# Side-chain chemistry of a minibinder against nicotinamide-nucleotide adenylyltransferase

The site on this Thermoprotei nicotinamide-nucleotide adenylyltransferase posed a mixed chemical problem. Its nonpolar side chains lay among arginines and glutamates, so a binder had to cover greasy surface while accommodating charges that are costly to remove from water.

Target sequence: MVGVDDRCMMIARFQPLHYGHFNVIKYCYEKFKEVIIIVGMASQSHTPENPFTAGERIEMIRETIKWAKLPLDKLITVTLPTLEVSRAAVHYVKLYSPPFKYVVTLNPIIQRIFIEEGYHVIQPPIVERGNYRGTVIRKLIANGSDEWKKLVPPPVAEIIERIDGINRIRMLYKEKLPGYYVTV

Starting 64-residue minibinder: MEREYTLDEQAEILLRFQERGIISDKELKDFEDQFDFDDFPNPEEASRRMNEYLYKNFGEYLPQ

All structures were computed, and every binding outcome was judged from those predicted interfaces rather than measured. Each step mutated the parent sequence, meaning the best design up to that point.

## Step 1: A11M

Per the model, A11M probably impaired recognition of the target severely. In the binder's first helix, A11 had rested against target P108 and I109, whereas the methionine variant could not be placed reliably. The longer side chain presumably lacked room where the helix approached the target.

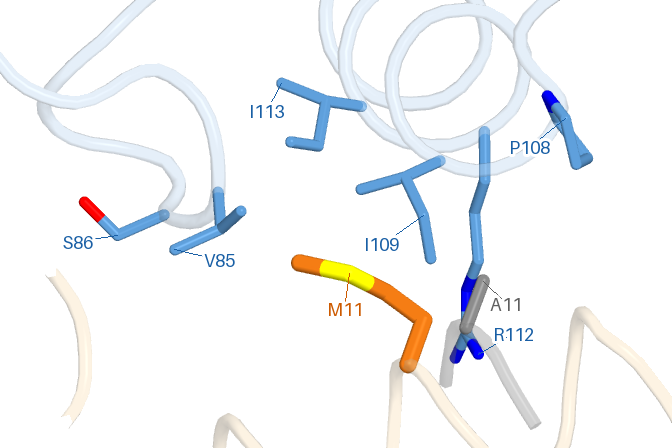
A11M is shown with the old side chain in gray, the new one in orange, and target residues including P108 and I109 in blue. Dashes in these pictures mark polar contacts in a single prediction; the description keeps to bonds found in a majority of the models.

## Step 2: L28G

Once L28G was made, the binder was predicted to grip the target far more loosely than the parent sequence did. L28, in the second helix, had covered target V85, and no dependable binding arrangement emerged without it. Glycine removes nonpolar surface and also destabilizes helices, either of which could have caused the loss.

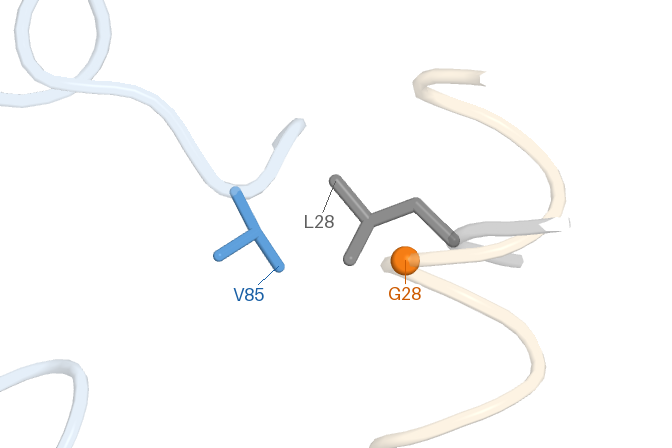
L28G is shown beside target V85.

## Step 3: F37L

The predicted effect of F37L on binding, judged against the parent sequence, was neutral. In the binder's loop, F37 had leaned on target N107, while leucine only grazed N107 and I109. Elsewhere, binder L15 reached target I109, binder K29 met target M41, and binder D33 formed a salt bridge with target R13. These gains may have offset the missing ring, but the mutation was not kept.

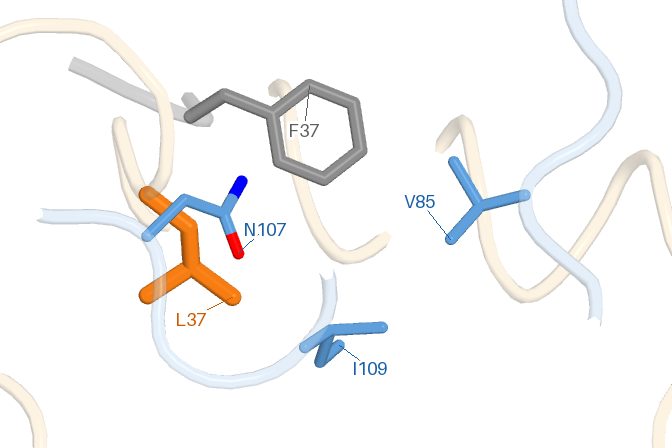
F37L is shown with target V85, N107 and I109.

## Step 4: A11M, F31W and D39H

According to the model, A11M, F31W and D39H together probably weakened recognition greatly. Binder A11 had sat against target P108 and I109, F31 in the second helix had brushed I109, and loop residue D39 had lain against target R133. The variant had no convincing placement. Because A11M alone had been very damaging, the roles of the larger ring and the lost negative charge could not be read.

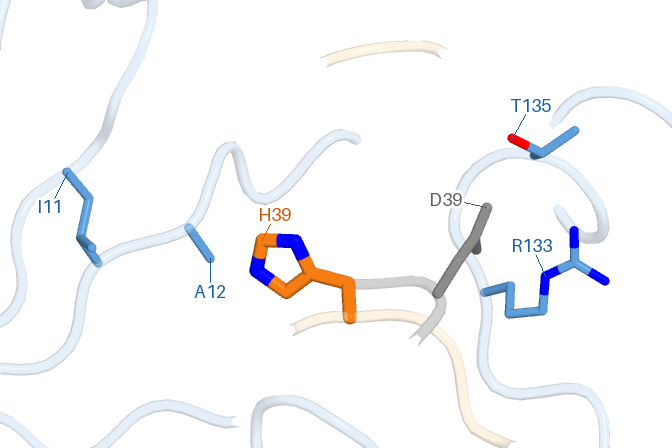
D39H is shown near target A12, R133 and T135, with the variant laid onto the earlier design's pose.

## Step 5: A11K, D33F and F37Y

With A11K, D33F and F37Y in place, the binder was expected to hold the target much more loosely than the parent sequence did. Binder D33, in the second helix, had lacked a steady partner, while A11 had touched target P108 and I109, and binder F37 had touched target N107. The modelled complex became uncertain. A long, charged lysine plausibly fitted the alanine's space as poorly as methionine had, although it was not tested alone.

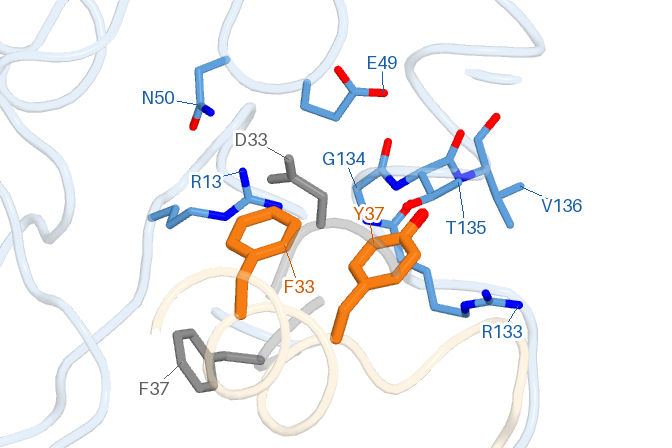
F37Y and D33F are overlaid on the earlier pose, with target residues including R13, E49 and R133.

## Step 6: L15Q, Q18Y and E19Y

Relative to the parent sequence, the computed effect of L15Q, Q18Y and E19Y was a large reduction in binding. Along the first helix, L15 had nestled among target S86, R87, R112 and I113. Binder Q18 had hydrogen-bonded to the backbone of target V85, and binder E19 had paired with target R87. No reliable pose remained, and with nonpolar packing, a hydrogen bond and a charge all altered, no single cause could be assigned.

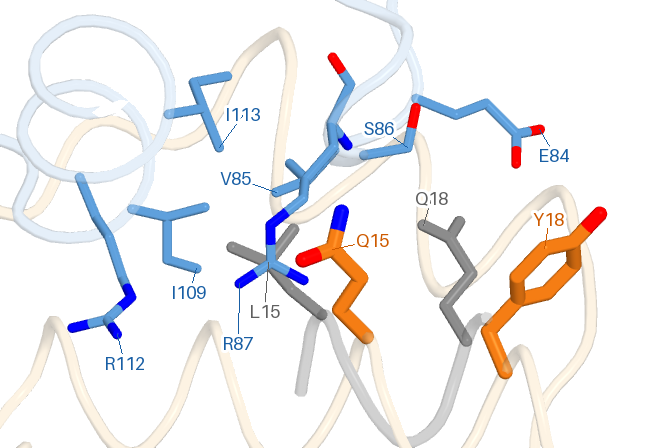
L15Q and Q18Y are overlaid on the earlier pose, near target V85, S86, R87 and I113.

## Step 7: L15F

Per the model, L15F alone probably impaired recognition sharply. Leucine had fitted among target S86, R87, R112 and I113, but phenylalanine left the binder without a trustworthy position. Both are hydrophobic, which suggested that this recess selected for shape and took a branched chain more readily than a broad, rigid ring.

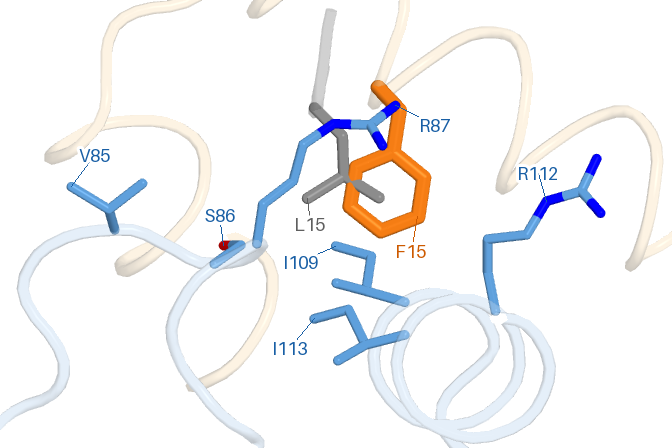
L15F is shown among target residues including S86, R87, R112 and I113.

## Step 8: E19Y

Once E19Y was made, the modelled grip was looser than that of the parent sequence. The binder's glutamate had formed a salt bridge with target R87, and the tyrosine variant could not be confidently positioned. An aromatic ring can stack on arginine, but here it apparently did not replace the attraction between opposite charges.

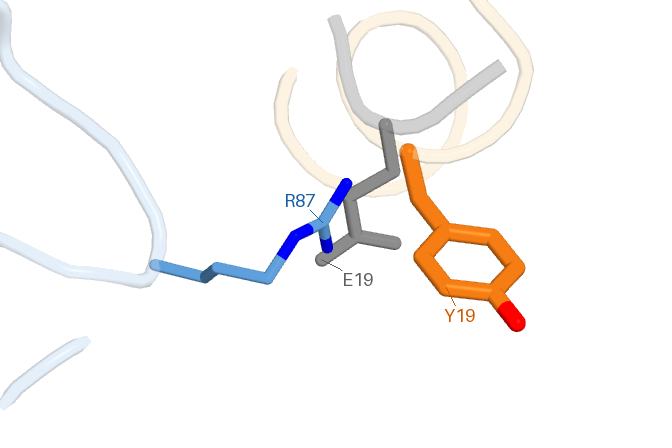
E19Y is shown beside target R87.

## Step 9: E12K, L15P and F37R

The predicted effect of E12K, L15P and F37R was a steep reduction in binding from the parent sequence. Binder E12 had bridged target R87 and R112 next to the first helix's L15 contact, and binder F37 had met target N107. No credible arrangement replaced these contacts. Lysine could have repelled the arginines, proline could have broken the helix, and arginine added positive charge near a basic surface, but these effects were not separated.

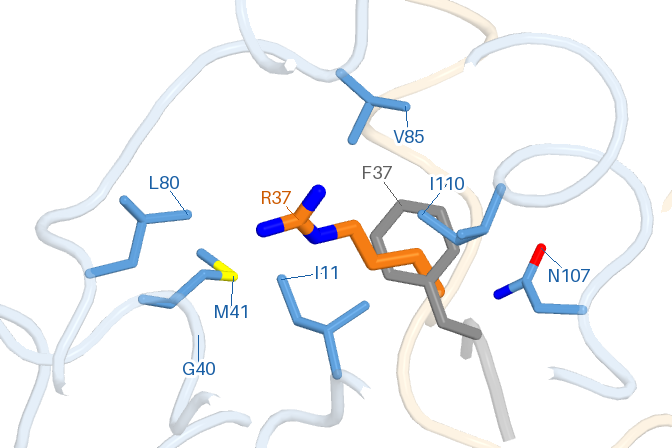
F37R is shown with target residues including M41, V85 and N107.

## Step 10: L7M

In the model, L7M probably left recognition intact. Both side chains reached from the first helix to target P108, and binder L15 gained a contact with target I109. A flexible nonpolar chain seemed to serve as well as leucine here, so the parent sequence stayed unchanged.

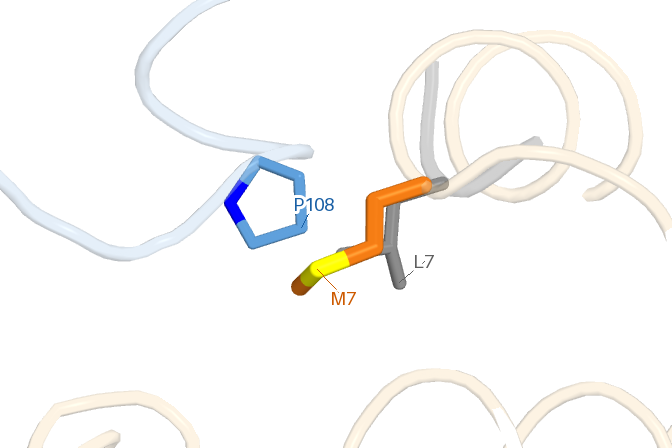
L7M is shown beside target P108.

## Step 11: D38S

After D38S, the binder was predicted to grip about as tightly as the parent sequence did. Loop residue D38 had touched target A12, whereas serine found no lasting partner. Binder D36 lost its salt bridge to target R13, while binder E32 gained a hydrogen bond to target N107 and binder L15 met target I109. These changes may have balanced out, and serine was not adopted.

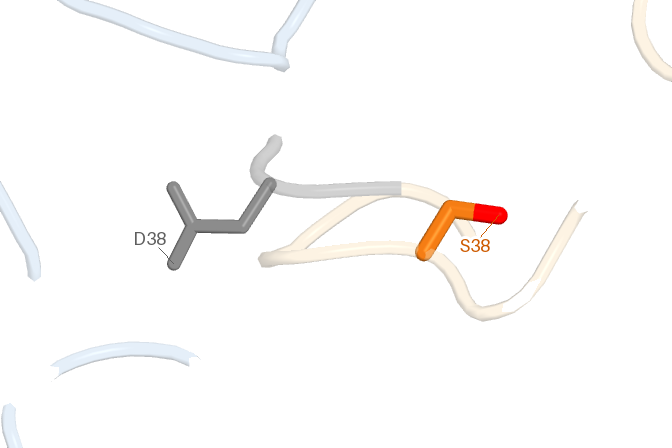
D38S is shown with the old binder laid onto the new pose and no target residue close enough to draw.

## Step 12: F40V, E45D and A46F

Judged against the parent sequence, the predicted effect of F40V, E45D and A46F on binding was an improvement. In the loop, F40 had rested on target P108, and the smaller valine lay against target L106 instead. Binder E45 and A46, in the third helix, had made no steady contacts, but D45 formed a salt bridge with target R133 and F46 covered target P108. Binder E32 also met target E84, and binder D33 approached target E49 despite their like charges.

The combination appeared to keep a ring on the target's proline while drawing the third helix into the interface. No mutation could be credited alone, and all three were carried forward.

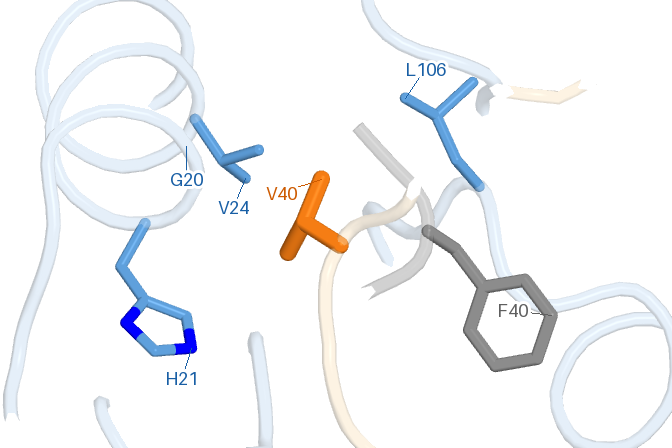
F40V is shown with target G20, H21, V24 and L106, the old binder laid onto the new pose.

## Step 13: F31Y, D36P and D38A

Per the model, F31Y, D36P and D38A probably left recognition far poorer than in the new parent sequence. There, binder F31 had only skimmed target V85, but the loop was closely engaged. Its D36 had formed salt bridges with target R13, R133 and R138 and hydrogen bonds with T135, while binder D38 had engaged both the backbone and the charge of target R13. The variant had no reliable pose. Removing carboxylates from this arginine cluster was a likely cause, though proline's rigidity or the added hydroxyl could have contributed.

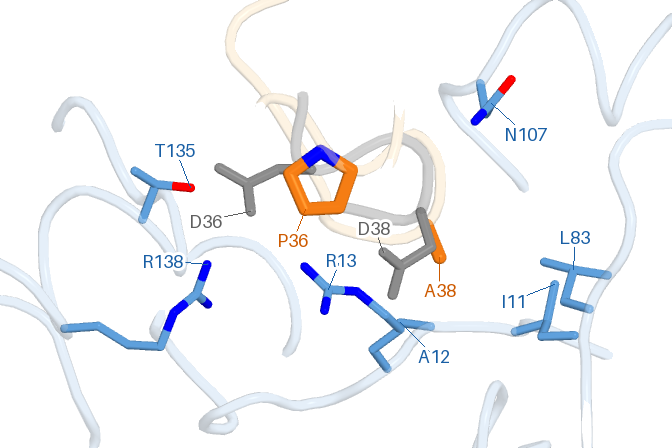
D38A and D36P are shown with target residues including R13, T135 and R138.

## Step 14: Q18R

Once Q18R was made, the expected grip was about as tight as that of the parent sequence. Binder Q18 had lain against target S86, and arginine instead paired with target E84. Binder P41 gained contact with target R133, but binder A11, E32 and R49 lost their packing against target P108, E84 and R133, respectively. The salt bridge evidently brought no net benefit, and the mutation was dropped.

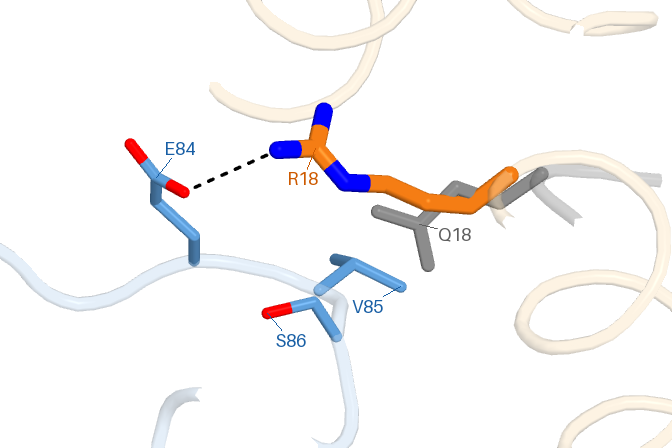
Q18R is shown with target E84, V85 and S86.

## Step 15: L15A, D36R and F46I

The computed effect of L15A, D36R and F46I, against the parent sequence, was a large reduction in binding. Binder L15 had filled the recess by target V85 and I113, binder D36 had faced the arginine cluster, and binder F46 had covered target P108. The model found no secure placement afterward. Smaller nonpolar side chains and a reversed charge were all plausible liabilities, with their shares unresolved.

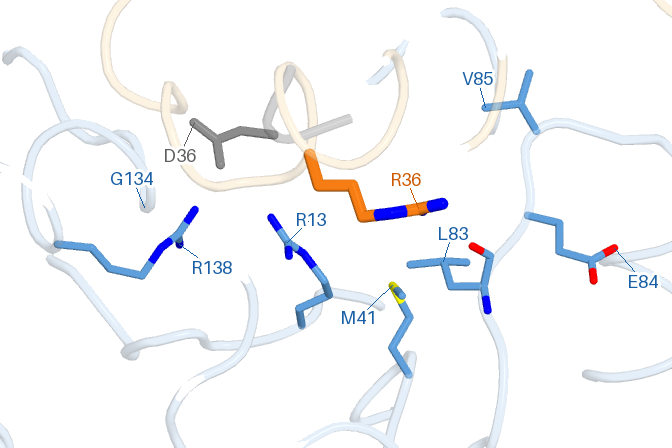
D36R is overlaid on the earlier pose, with target residues including R13, E84 and R138.

## Step 16: Q18I

According to the model, Q18I probably preserved recognition. Isoleucine exchanged glutamine's contact with target S86 for one with V85, which binder L14 also reached. Meanwhile, binder A11 slipped off target P108 and binder E32 off target E84. Position 18 thus seemed tolerant of polar, charged and aliphatic side chains, and glutamine was retained.

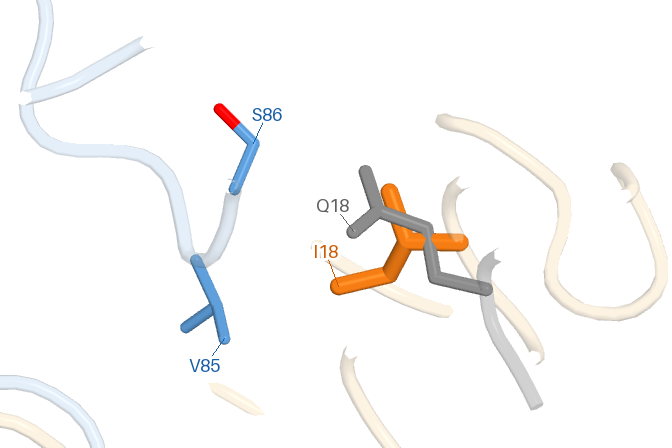
Q18I is shown with target V85 and S86.

## Step 17: P41F

With P41F made, the binder was predicted to grip the target far more tightly than the parent sequence did. The loop's proline had scarcely reached target L106, whereas phenylalanine settled among target H18, G20, H21, V24 and Y132. Binder F37 gave up its contact with target I109.

The new ring probably filled a pocket that proline had left open. Histidine and tyrosine offer aromatic surfaces, valine adds a nonpolar wall, and glycine lets a ring approach the backbone. The gain belonged to this single mutation, which joined the parent sequence.

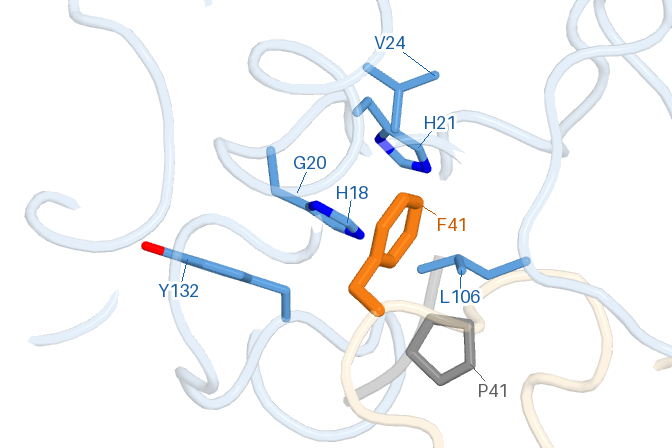
P41F is shown with target H18, G20, H21, V24, L106 and Y132.

## Step 18: P43Q

The predicted effect of P43Q on binding, judged against the updated parent sequence, was neutral. In the third helix, P43 had rested on target I126. Glutamine instead lay against target L106 and hydrogen-bonded to its backbone and to target Q123, while binder L14 met target I109. The new bonds may merely have repaid the cost of shedding water and leaving I126, and the mutation was not kept.

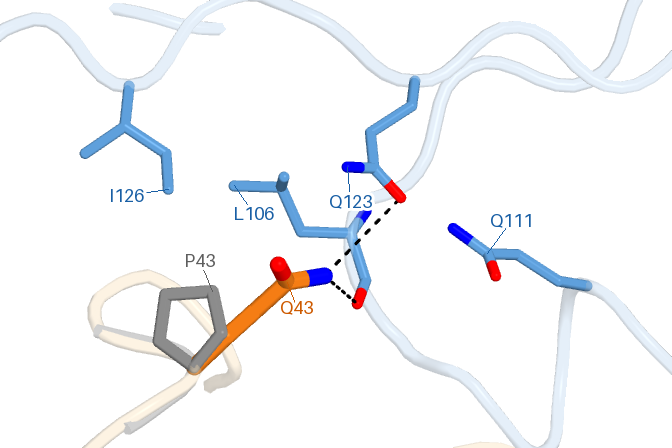
P43Q is shown with target L106, Q111, Q123 and I126.

## The design with F40V, P41F, E45D and A46F

The best design carried these four mutations. It had a confidently modelled interface and was predicted to bind far better than the starting design.

Final sequence: MEREYTLDEQAEILLRFQERGIISDKELKDFEDQFDFDDVFNPEDFSRRMNEYLYKNFGEYLPQ

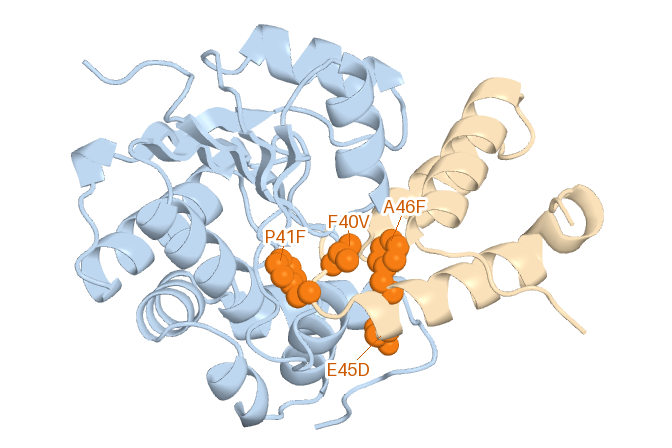
The final complex is shown with the target in pale blue, the binder in pale orange, and side chains that differ from the start as orange spheres.

## What the target wanted from a binder

On the binder's first helix, the predictions favored a small alanine at position 11 against target P108 and I109, and leucine at 15 in the neighboring recess. Acidic residues at binder positions 8, 12 and 19 complemented target R87 and R112, although only E19 was tested alone. On the second helix, L28 covered target V85.

In the loop, the predictions most clearly favored phenylalanine at 41, in the pocket around target H21 and Y132. Binder D36 and D38 met the arginine cluster, though D38 had been replaceable in the starting design. Binder V40, D45 and F46 were favored as a group, with the nonpolar pair covering target L106 to P108. The D45 salt bridge did not persist in the final model.

Binder positions 7, 18, 37 and 43 accepted the single substitutions tried without predicted gain. The predictions argued against bulk at 11, an aromatic ring at 15, tyrosine at 19 and glycine at 28. On the weaker evidence of combined mutations, they also disfavored removing or reversing the negative charges at 12 and 36 that faced the target's arginines.